# Redesigning an antibody against a NimC/NimA family protein

The target is a NimC/NimA family protein from Bacillota, possibly a single domain of it. Its binding site centres on the lysine-rich N-terminal helix, with neighbouring loops, strands and an acidic patch.

Target sequence: MNKIVEALKKAGTFFIATEDGDQPRVRPFGAVLEYDGKPYLCTGNAKPCFAQMKANPKVEISATYPDHSWLRLTAKVEPIDSDDIRAAMLEEYPELKGMYHVGDGIFEVLEIKEASGGIYSFGAEPVIL

Starting antibody Fv: VH: EVQLVQSGAEVKKPGESLKISCKGSGYDFTNYWIGWVRQMPGKGLEWMGDIAPDSSFTYYSEKFKVQVTISADKSISTAYLQWSSLKASDTAMYYCARVKVTRTFFIDYWGQGTLVTVSS VL: DIVMTQTPLSLSVTPGQPASISCRSSQSLLAFNGVNYLHWYLQKPGQSPQLLIYEASNRFEGVPDRFSGSGSGTDFTLKISRVEAEDVGVYYCMQSLGLSDTFGQGTKVEIK

Folding the sequences together gives this model.
Amino acid sequence: MNKIVEALKKAGTFFIATEDGDQPRVRPFGAVLEYDGKPYLCTGNAKPCFAQMKANPKVEISATYPDHSWLRLTAKVEPIDSDDIRAAMLEEYPELKGMYHVGDGIFEVLEIKEASGGIYSFGAEPVIL
Amino acid sequence: EVQLVQSGAEVKKPGESLKISCKGSGYDFTNYWIGWVRQMPGKGLEWMGDIAPDSSFTYYSEKFKVQVTISADKSISTAYLQWSSLKASDTAMYYCARVKVTRTFFIDYWGQGTLVTVSS
Amino acid sequence: DIVMTQTPLSLSVTPGQPASISCRSSQSLLAFNGVNYLHWYLQKPGQSPQLLIYEASNRFEGVPDRFSGSGSGTDFTLKISRVEAEDVGVYYCMQSLGLSDTFGQGTKVEIK
């Protein structure tokens, strides 16, 4: 299992920061998929975050864990045009089928690329991912 | 048929080392995490830690992280639980478990258990 | 760690009658993905545990439909609509949110 996917799934809720010109933006995400060993996010292409990610693929991802440690990742995201990956995402998160389907022209999957960072806590060494 | 077959019962003395095993079959071993769960005599279940066999990346319960080592050898579809120095309080049943990763993590299949008895 | 509290710790049931087991977590198990990280297991006497319910309400393959799970957030319930002799054992809830998993204390179900 990909370590990035596992860390995000263990968080359950994670936040992705994007750039909107010179304004930082941030919002929650809750879905992440491993497909062929690579991590994928999803969103709708009408959402502002999708346009922001297309304009600047650099993102920060953060989450907290119940033990008060926290995840911080620096990464890039890339939209991938693959109906196989769209289908796999919907199979893993069936609740998304209420909003999206393969071939709707709306549902996008994005590969998380070049991720670096780890899990941090007060008074202990980071776990580097 | 998914099977997790654990090594046999062990009788040990305090201070001795021990390595017990869990062999997975009937599925692609590297697609699932392997967890270890302790059950002390007459007590409930305690999660000890999980390992991803493909990367050897591990998560440990805070209680157990300095007491045991979890490892895997994916070439023989086997996970291990290891003590460098056993204590009498380590007397327990130890289960390995296959962790399915979907939207969450949950155990879908369990090994038969390995009884470890530590007495002077 | 997230503390999981089961009630009752012991339950004696007349065959054919319903049973209900409560599990409460010290923190919400409902993630932004809309899923509860809460699962139910049964350990029959002398056996390894077995999965009954995953993600609060989904019955695992081969589990009889008399078992059902419900709840969200911090309060969860396992129900057995008609208890049978083969249902005796210890029932555990388990959470898998965050870096550590935790089990409830267990609920022993017996036939009276």

HC and LC mark the antibody's heavy and light chains, each numbered sequentially. Structures and outcomes alike are computed, so a prediction rather than an experiment decides how each design ranks. Every design is made from, and compared with, the best so far: the incumbent.

## HC F105L + LC L97F + LC G98N + LC L99F

What happens when both CDR3 loops change? The design ranks far lower. In the incumbent, HC Phe105 lies against target Glu6, Lys9 and Lys10, while LC Leu97 grazes the site. LC Gly98 shares a backbone hydrogen bond with target Lys10, and LC Leu99 meets target Lys10, Tyr65 and Ile119. Larger LC side chains may crowd the helix, but the variant has no reliable pose to confirm this.

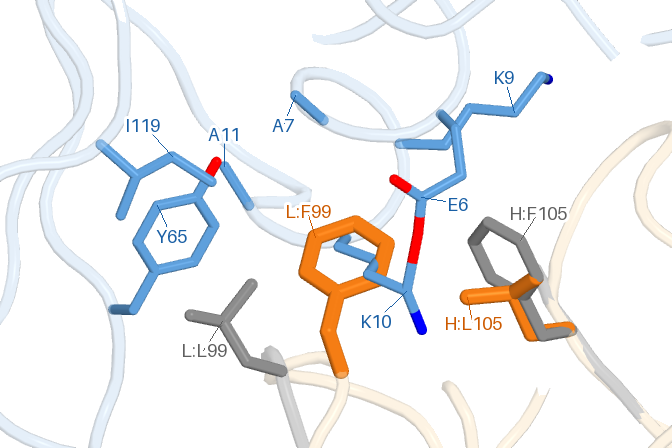
LC L99F and HC F105L are overlaid on the incumbent's pose near target Lys10 and Tyr65, with old side chains gray, new ones orange and target residues blue. These views use one predicted model apiece and draw its polar contacts as dashes; the text counts only contacts that most of the models share.

## HC D54I + LC Q27A

Can two polar side chains become nonpolar? Predicted binding is greatly reduced. HC Asp54 hydrogen-bonds to the backbone of target Met1, which an isoleucine side chain cannot do. LC Ala27 gives up glutamine's faint contact with target Pro66, and some packing on target Glu92 and Lys10 disappears elsewhere. Any of these losses could contribute.

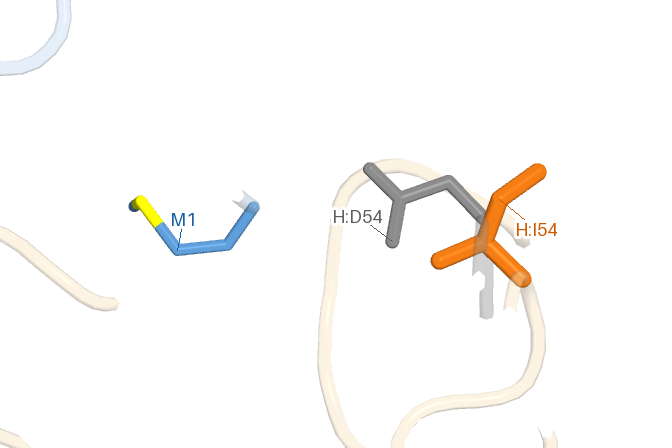
HC D54I is shown beside target Met1.

## HC S55D + HC T102P + HC F105M + LC G98A

How does a set with proline in CDR-H3 fare? It is predicted to bind far worse. Beforehand, HC Ser55 brushes target Lys3, HC Phe105 covers the helix, and HC Thr102 and LC Gly98 bond through their backbones to target Lys9 and Lys10, respectively. Adding proline and removing glycine might distort those backbones, though the new contacts cannot be modelled with confidence.

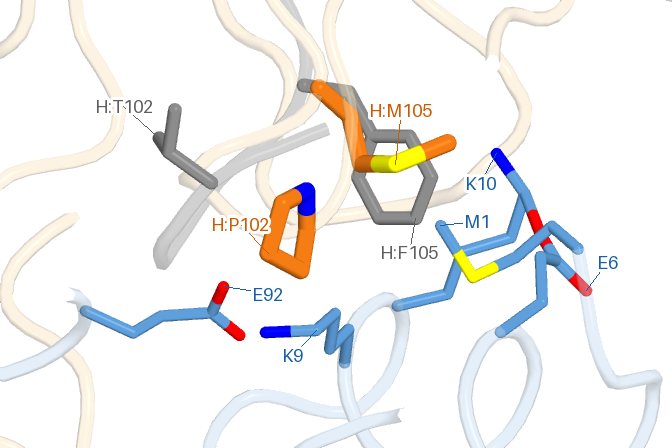
HC F105M and HC T102P are overlaid on the incumbent's pose near target Glu6, Lys9 and Lys10.

## HC W33S + HC A52N + HC F57L + HC V101E

What if the heavy chain becomes less aromatic and more polar? This design ranks higher, and all four swaps carry forward. Where HC Trp33 rested on target Met1 and Glu6, serine hydrogen-bonds to Glu6. HC Asn52, replacing an alanine with no steady contact, bonds to the target Met1 backbone as HC Asp54 lets go.

HC Leu57 touches the target more lightly than phenylalanine did, HC Glu101 keeps valine's contact with target Met1, and HC Ser55 settles against target Lys3. Small hydrogen-bonding groups may suit the start of the helix, although no swap is isolated.

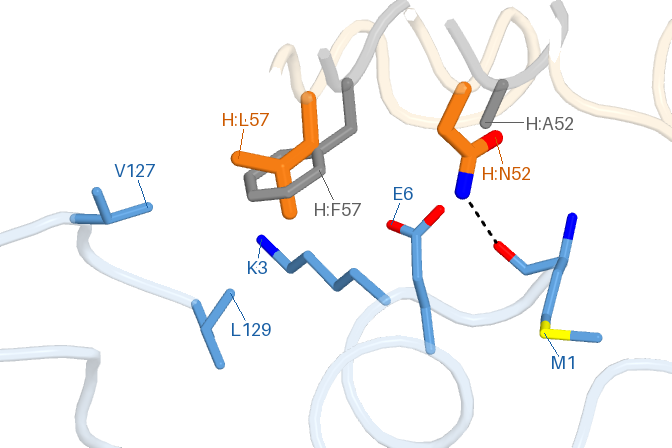
HC F57L and HC A52N appear with target Met1, Lys3, Glu6, Val127 and Leu129.

## LC Q27W + LC L99Y

Do larger aromatics on the light chain matter? Predicted binding is essentially unchanged, so the incumbent stays. LC Trp27 turns a glancing contact into packing on target Pro66 and His68. LC Tyr99 keeps leucine's partners, but HC Tyr59 loses target Lys10 and Ile119. The gains and losses may cancel.

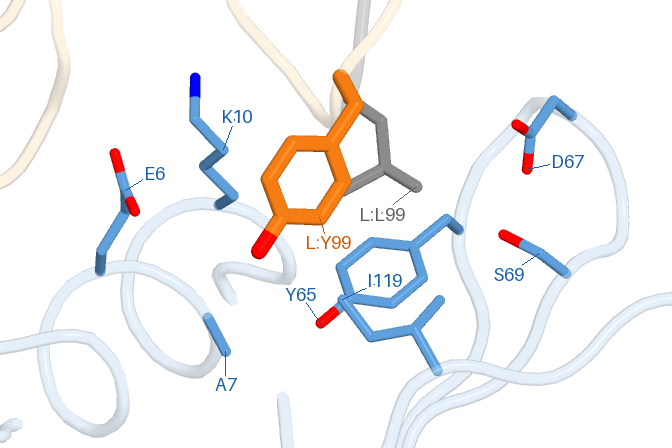
LC L99Y is shown among target Lys10, Tyr65 and Ile119.

## HC L57F + HC T102R

What comes of restoring phenylalanine and adding arginine? The pair is predicted to be harmless, but brings no clear gain and is dropped. HC Phe57 sits more fully on target Val127 and Leu129, while HC Tyr59 loses target Ile119. HC Arg102 simply keeps threonine's backbone bond to target Lys9.

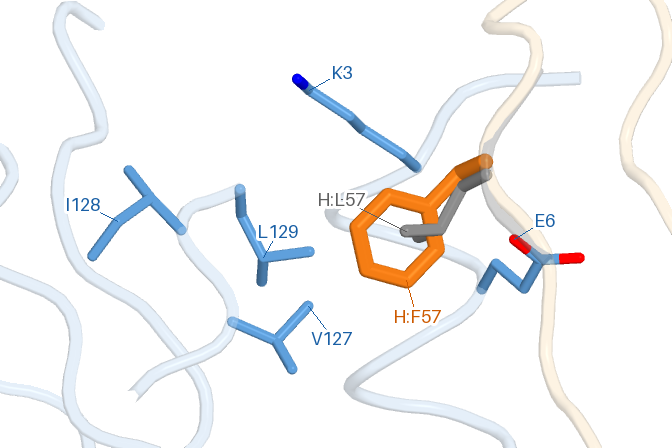
HC L57F is shown near target Val127 and Leu129.

## HC N31K + HC T102R

And if that arginine comes with a lysine in CDR-H1? Predicted binding is improved, giving a new incumbent. HC Arg102 holds the bond to target Lys9 and adds one to the backbone of target Glu91. HC Lys31 just reaches target Met1 and Glu34, where asparagine had no lasting contact. Positive charge plausibly suits these acidic surroundings, but the arginine brought no gain in its previous pairing, so the credit belongs to the combination.

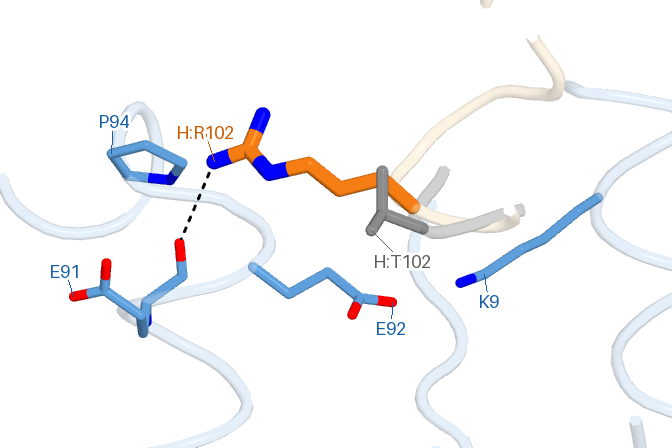
HC T102R appears with target Lys9, Glu91 and Glu92.

## HC R102T + HC F105L

What if threonine returns alongside a smaller side chain on the helix? The design ranks about level and is not kept. HC Thr102 retains the bond to target Lys9 but loses the one to Glu91. HC Leu105 keeps phenylalanine's packing on target Met1, Lys9 and Lys10 while releasing Glu6. A new salt bridge from HC Asp50 to target Lys10 may offset the losses.

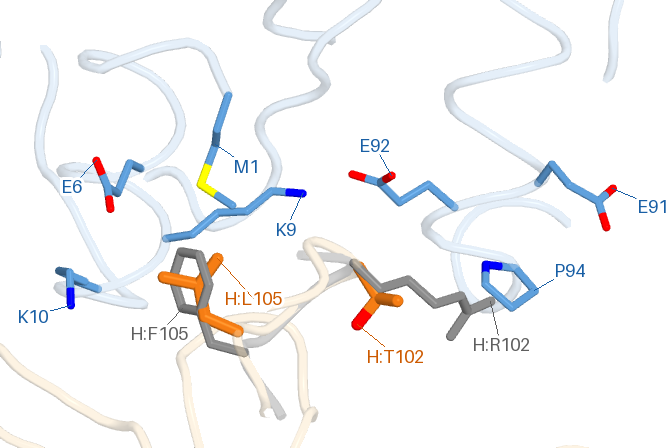
HC F105L and HC R102T are shown with target Glu6, Lys9, Lys10 and Glu91.

## HC S55D + HC L57Q + HC F105Y + LC L97I

How do three more polar side chains and a leucine isomer perform? Together they are predicted to be very harmful. In the incumbent, HC Ser55 and Leu57 rest on target Lys3, HC Phe105 on the helix, and LC Leu97 on target Pro66. Burying tyrosine's hydroxyl could be costly, but without a dependable pose the cause stays open.

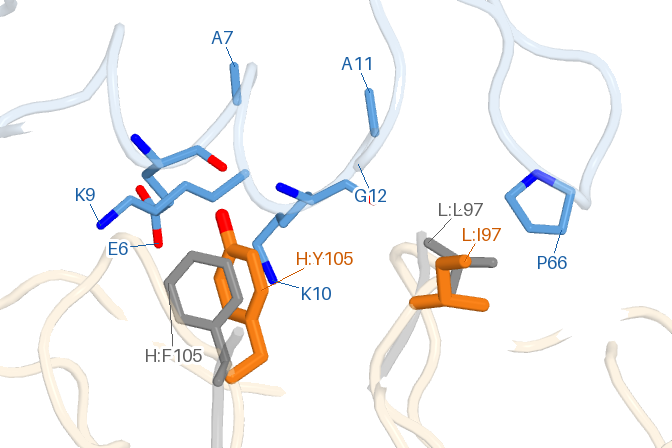
HC F105Y and LC L97I are overlaid on the incumbent's pose near target Lys9, Lys10 and Pro66.

## HC F105L + LC A31T

How does leucine at HC 105 do with a CDR-L1 swap? The design is predicted to bind better and becomes the incumbent. Leucine again releases target Glu6, and HC Asp50 again pairs with target Lys10. HC Asn52 gains packing on target Met1, while HC Glu101 loses a salt bridge to target Lys9. LC Thr31 meets target Gly12 just as alanine did.

The smaller leucine may let its neighbours approach the helix. Its earlier, neutral design lacked both HC Arg102 and LC Thr31, so either could account for the difference.

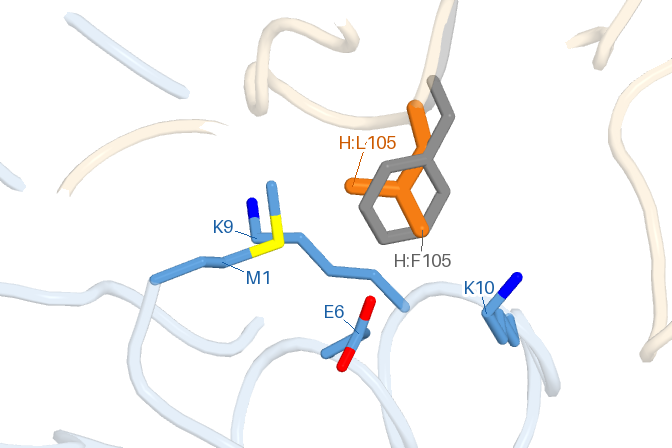
HC F105L is shown against target Met1, Glu6, Lys9 and Lys10.

## HC S55R + HC L105H

Can arginine and histidine face the helix? This design ranks far lower. Arginine would bring positive charge to where HC Ser55 meets target Lys3. Histidine would put a polar ring where HC Leu105 meets target Met1, Lys9 and Lys10. Both are plausible mismatches, though no trustworthy pose emerges.

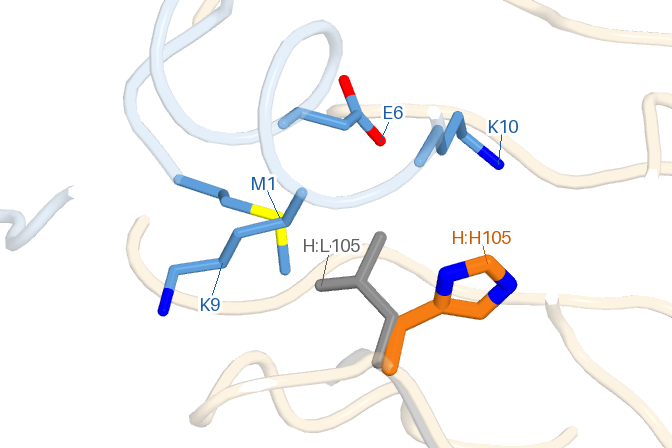
HC L105H is overlaid on the incumbent's pose near target Met1, Lys9 and Lys10.

## HC Y59D + LC L97D

Do extra aspartates suit a site rich in lysine? Predicted binding drops sharply, and the variant cannot be placed reliably. In the incumbent, HC Tyr59 lies on target Lys10 and Ile119, and LC Leu97 on target Pro66. Short, charged side chains probably cover these largely nonpolar surfaces poorly.

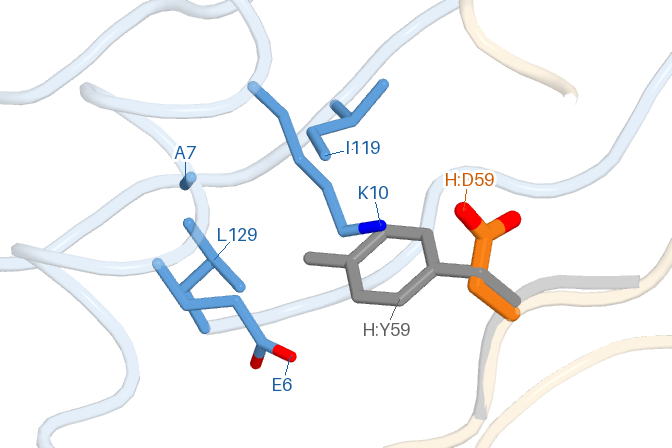
HC Y59D is overlaid on the incumbent's pose near target Lys10 and Ile119.

## HC E101Y + HC R102Y

What if tyrosines replace adjacent charges in CDR-H3? The ranking holds about steady, and the incumbent remains. HC Tyr101 removes glutamate's unfavourable approach to target Glu34 and hydrogen-bonds to target Glu6, while HC Lys31 forms a salt bridge with Glu34. HC Tyr102 keeps the bond to target Lys9 but trades a hydrogen bond to target Glu92 for packing. HC Asn52 and Leu105 lose their packing on target Met1, perhaps cancelling the gains.

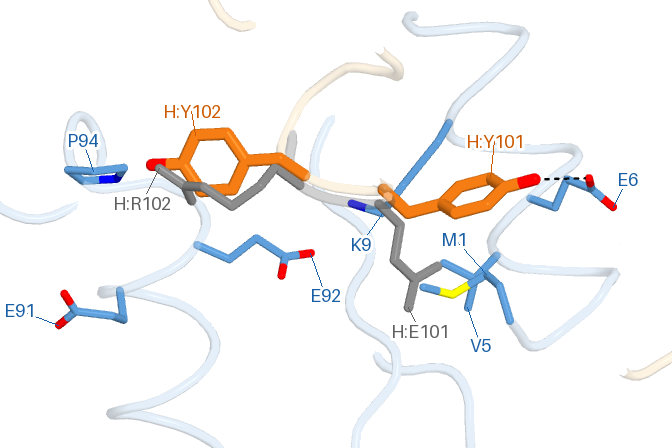
HC E101Y and HC R102Y appear with target Met1, Glu6, Lys9 and Glu92.

## HC S33H + LC F32V + LC L97W + LC G98W

How does a mostly bulkier set fare? It is predicted to bind far worse. Yet HC His33 still bonds to target Glu6, LC Val32 to target Thr13 and LC Trp98 to target Lys10, while LC Trp97 stays on target Pro66. HC His33 and LC Trp98 even add packing. HC Asn52 and Ser55 lose theirs on target Met1 and Lys3, hinting at a shifted fit, but the contacts do not explain so large a drop.

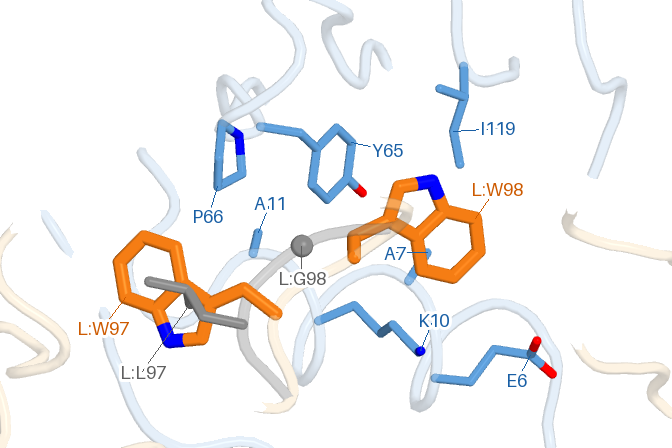
LC G98W and LC L97W are shown near target Lys10, Tyr65, Pro66 and Ile119.

## HC D50N + LC N33G

What follows from removing a charge and trimming CDR-L1? Predicted binding is about the same, and neither swap is kept. HC Asn50 loses the salt bridge to target Lys10 but also the like-charge approach to target Glu6, possibly an even trade. LC Gly33 gives up asparagine's hydrogen bond and packing with target Gly30, at no evident cost in this pairing.

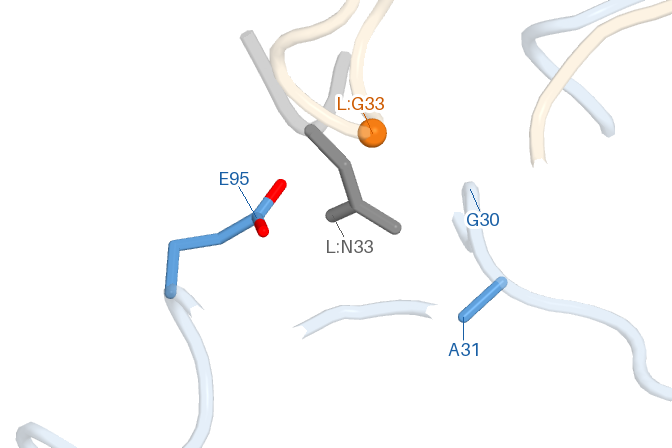
LC N33G is shown beside target Gly30, Ala31 and Glu95.

## The best design and what this target wants

The last incumbent ranks far higher than the start and has a confidently predicted interface. It carries HC N31K + HC W33S + HC A52N + HC F57L + HC V101E + HC T102R + HC F105L + LC A31T.

Final sequence: VH: EVQLVQSGAEVKKPGESLKISCKGSGYDFTKYSIGWVRQMPGKGLEWMGDINPDSSLTYYSEKFKVQVTISADKSISTAYLQWSSLKASDTAMYYCARVKERRTLFIDYWGQGTLVTVSS VL: DIVMTQTPLSLSVTPGQPASISCRSSQSLLTFNGVNYLHWYLQKPGQSPQLLIYEASNRFEGVPDRFSGSGSGTDFTLKISRVEAEDVGVYYCMQSLGLSDTFGQGTKVEIK

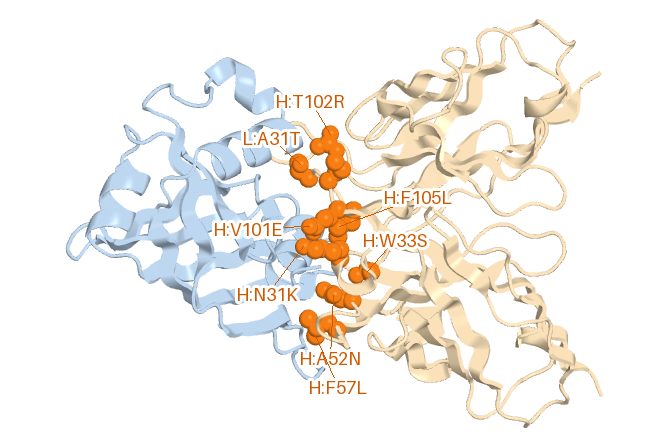
The whole final complex shows the target in pale blue, the binder in pale orange and side chains that differ from the start as orange spheres.

The predictions favor surrounding the target's N-terminal helix. Small polar side chains at HC 33 and 52 hydrogen-bond to target Glu6 and Met1, while leucine or phenylalanine at HC 105 covers target Lys9 and Lys10. HC 102 and LC 98 hold those lysines through backbone bonds, with threonine, arginine and tyrosine all accommodated at HC 102.

Around this core, they favor hydrophobic or aromatic side chains at HC 59, LC 97 and LC 99, facing target Tyr65, Pro66 and Ile119, and the pairing of HC Lys31 with HC Arg102 near the target's glutamates.

They disfavor combinations that enlarge LC Gly98, charge HC 55, put proline at HC 102 or a polar ring at HC 105, or place aspartates at HC 59 and LC 97, as well as HC D54I + LC Q27A. Because swaps always come in groups here, these preferences are firmer for combinations than for any single residue.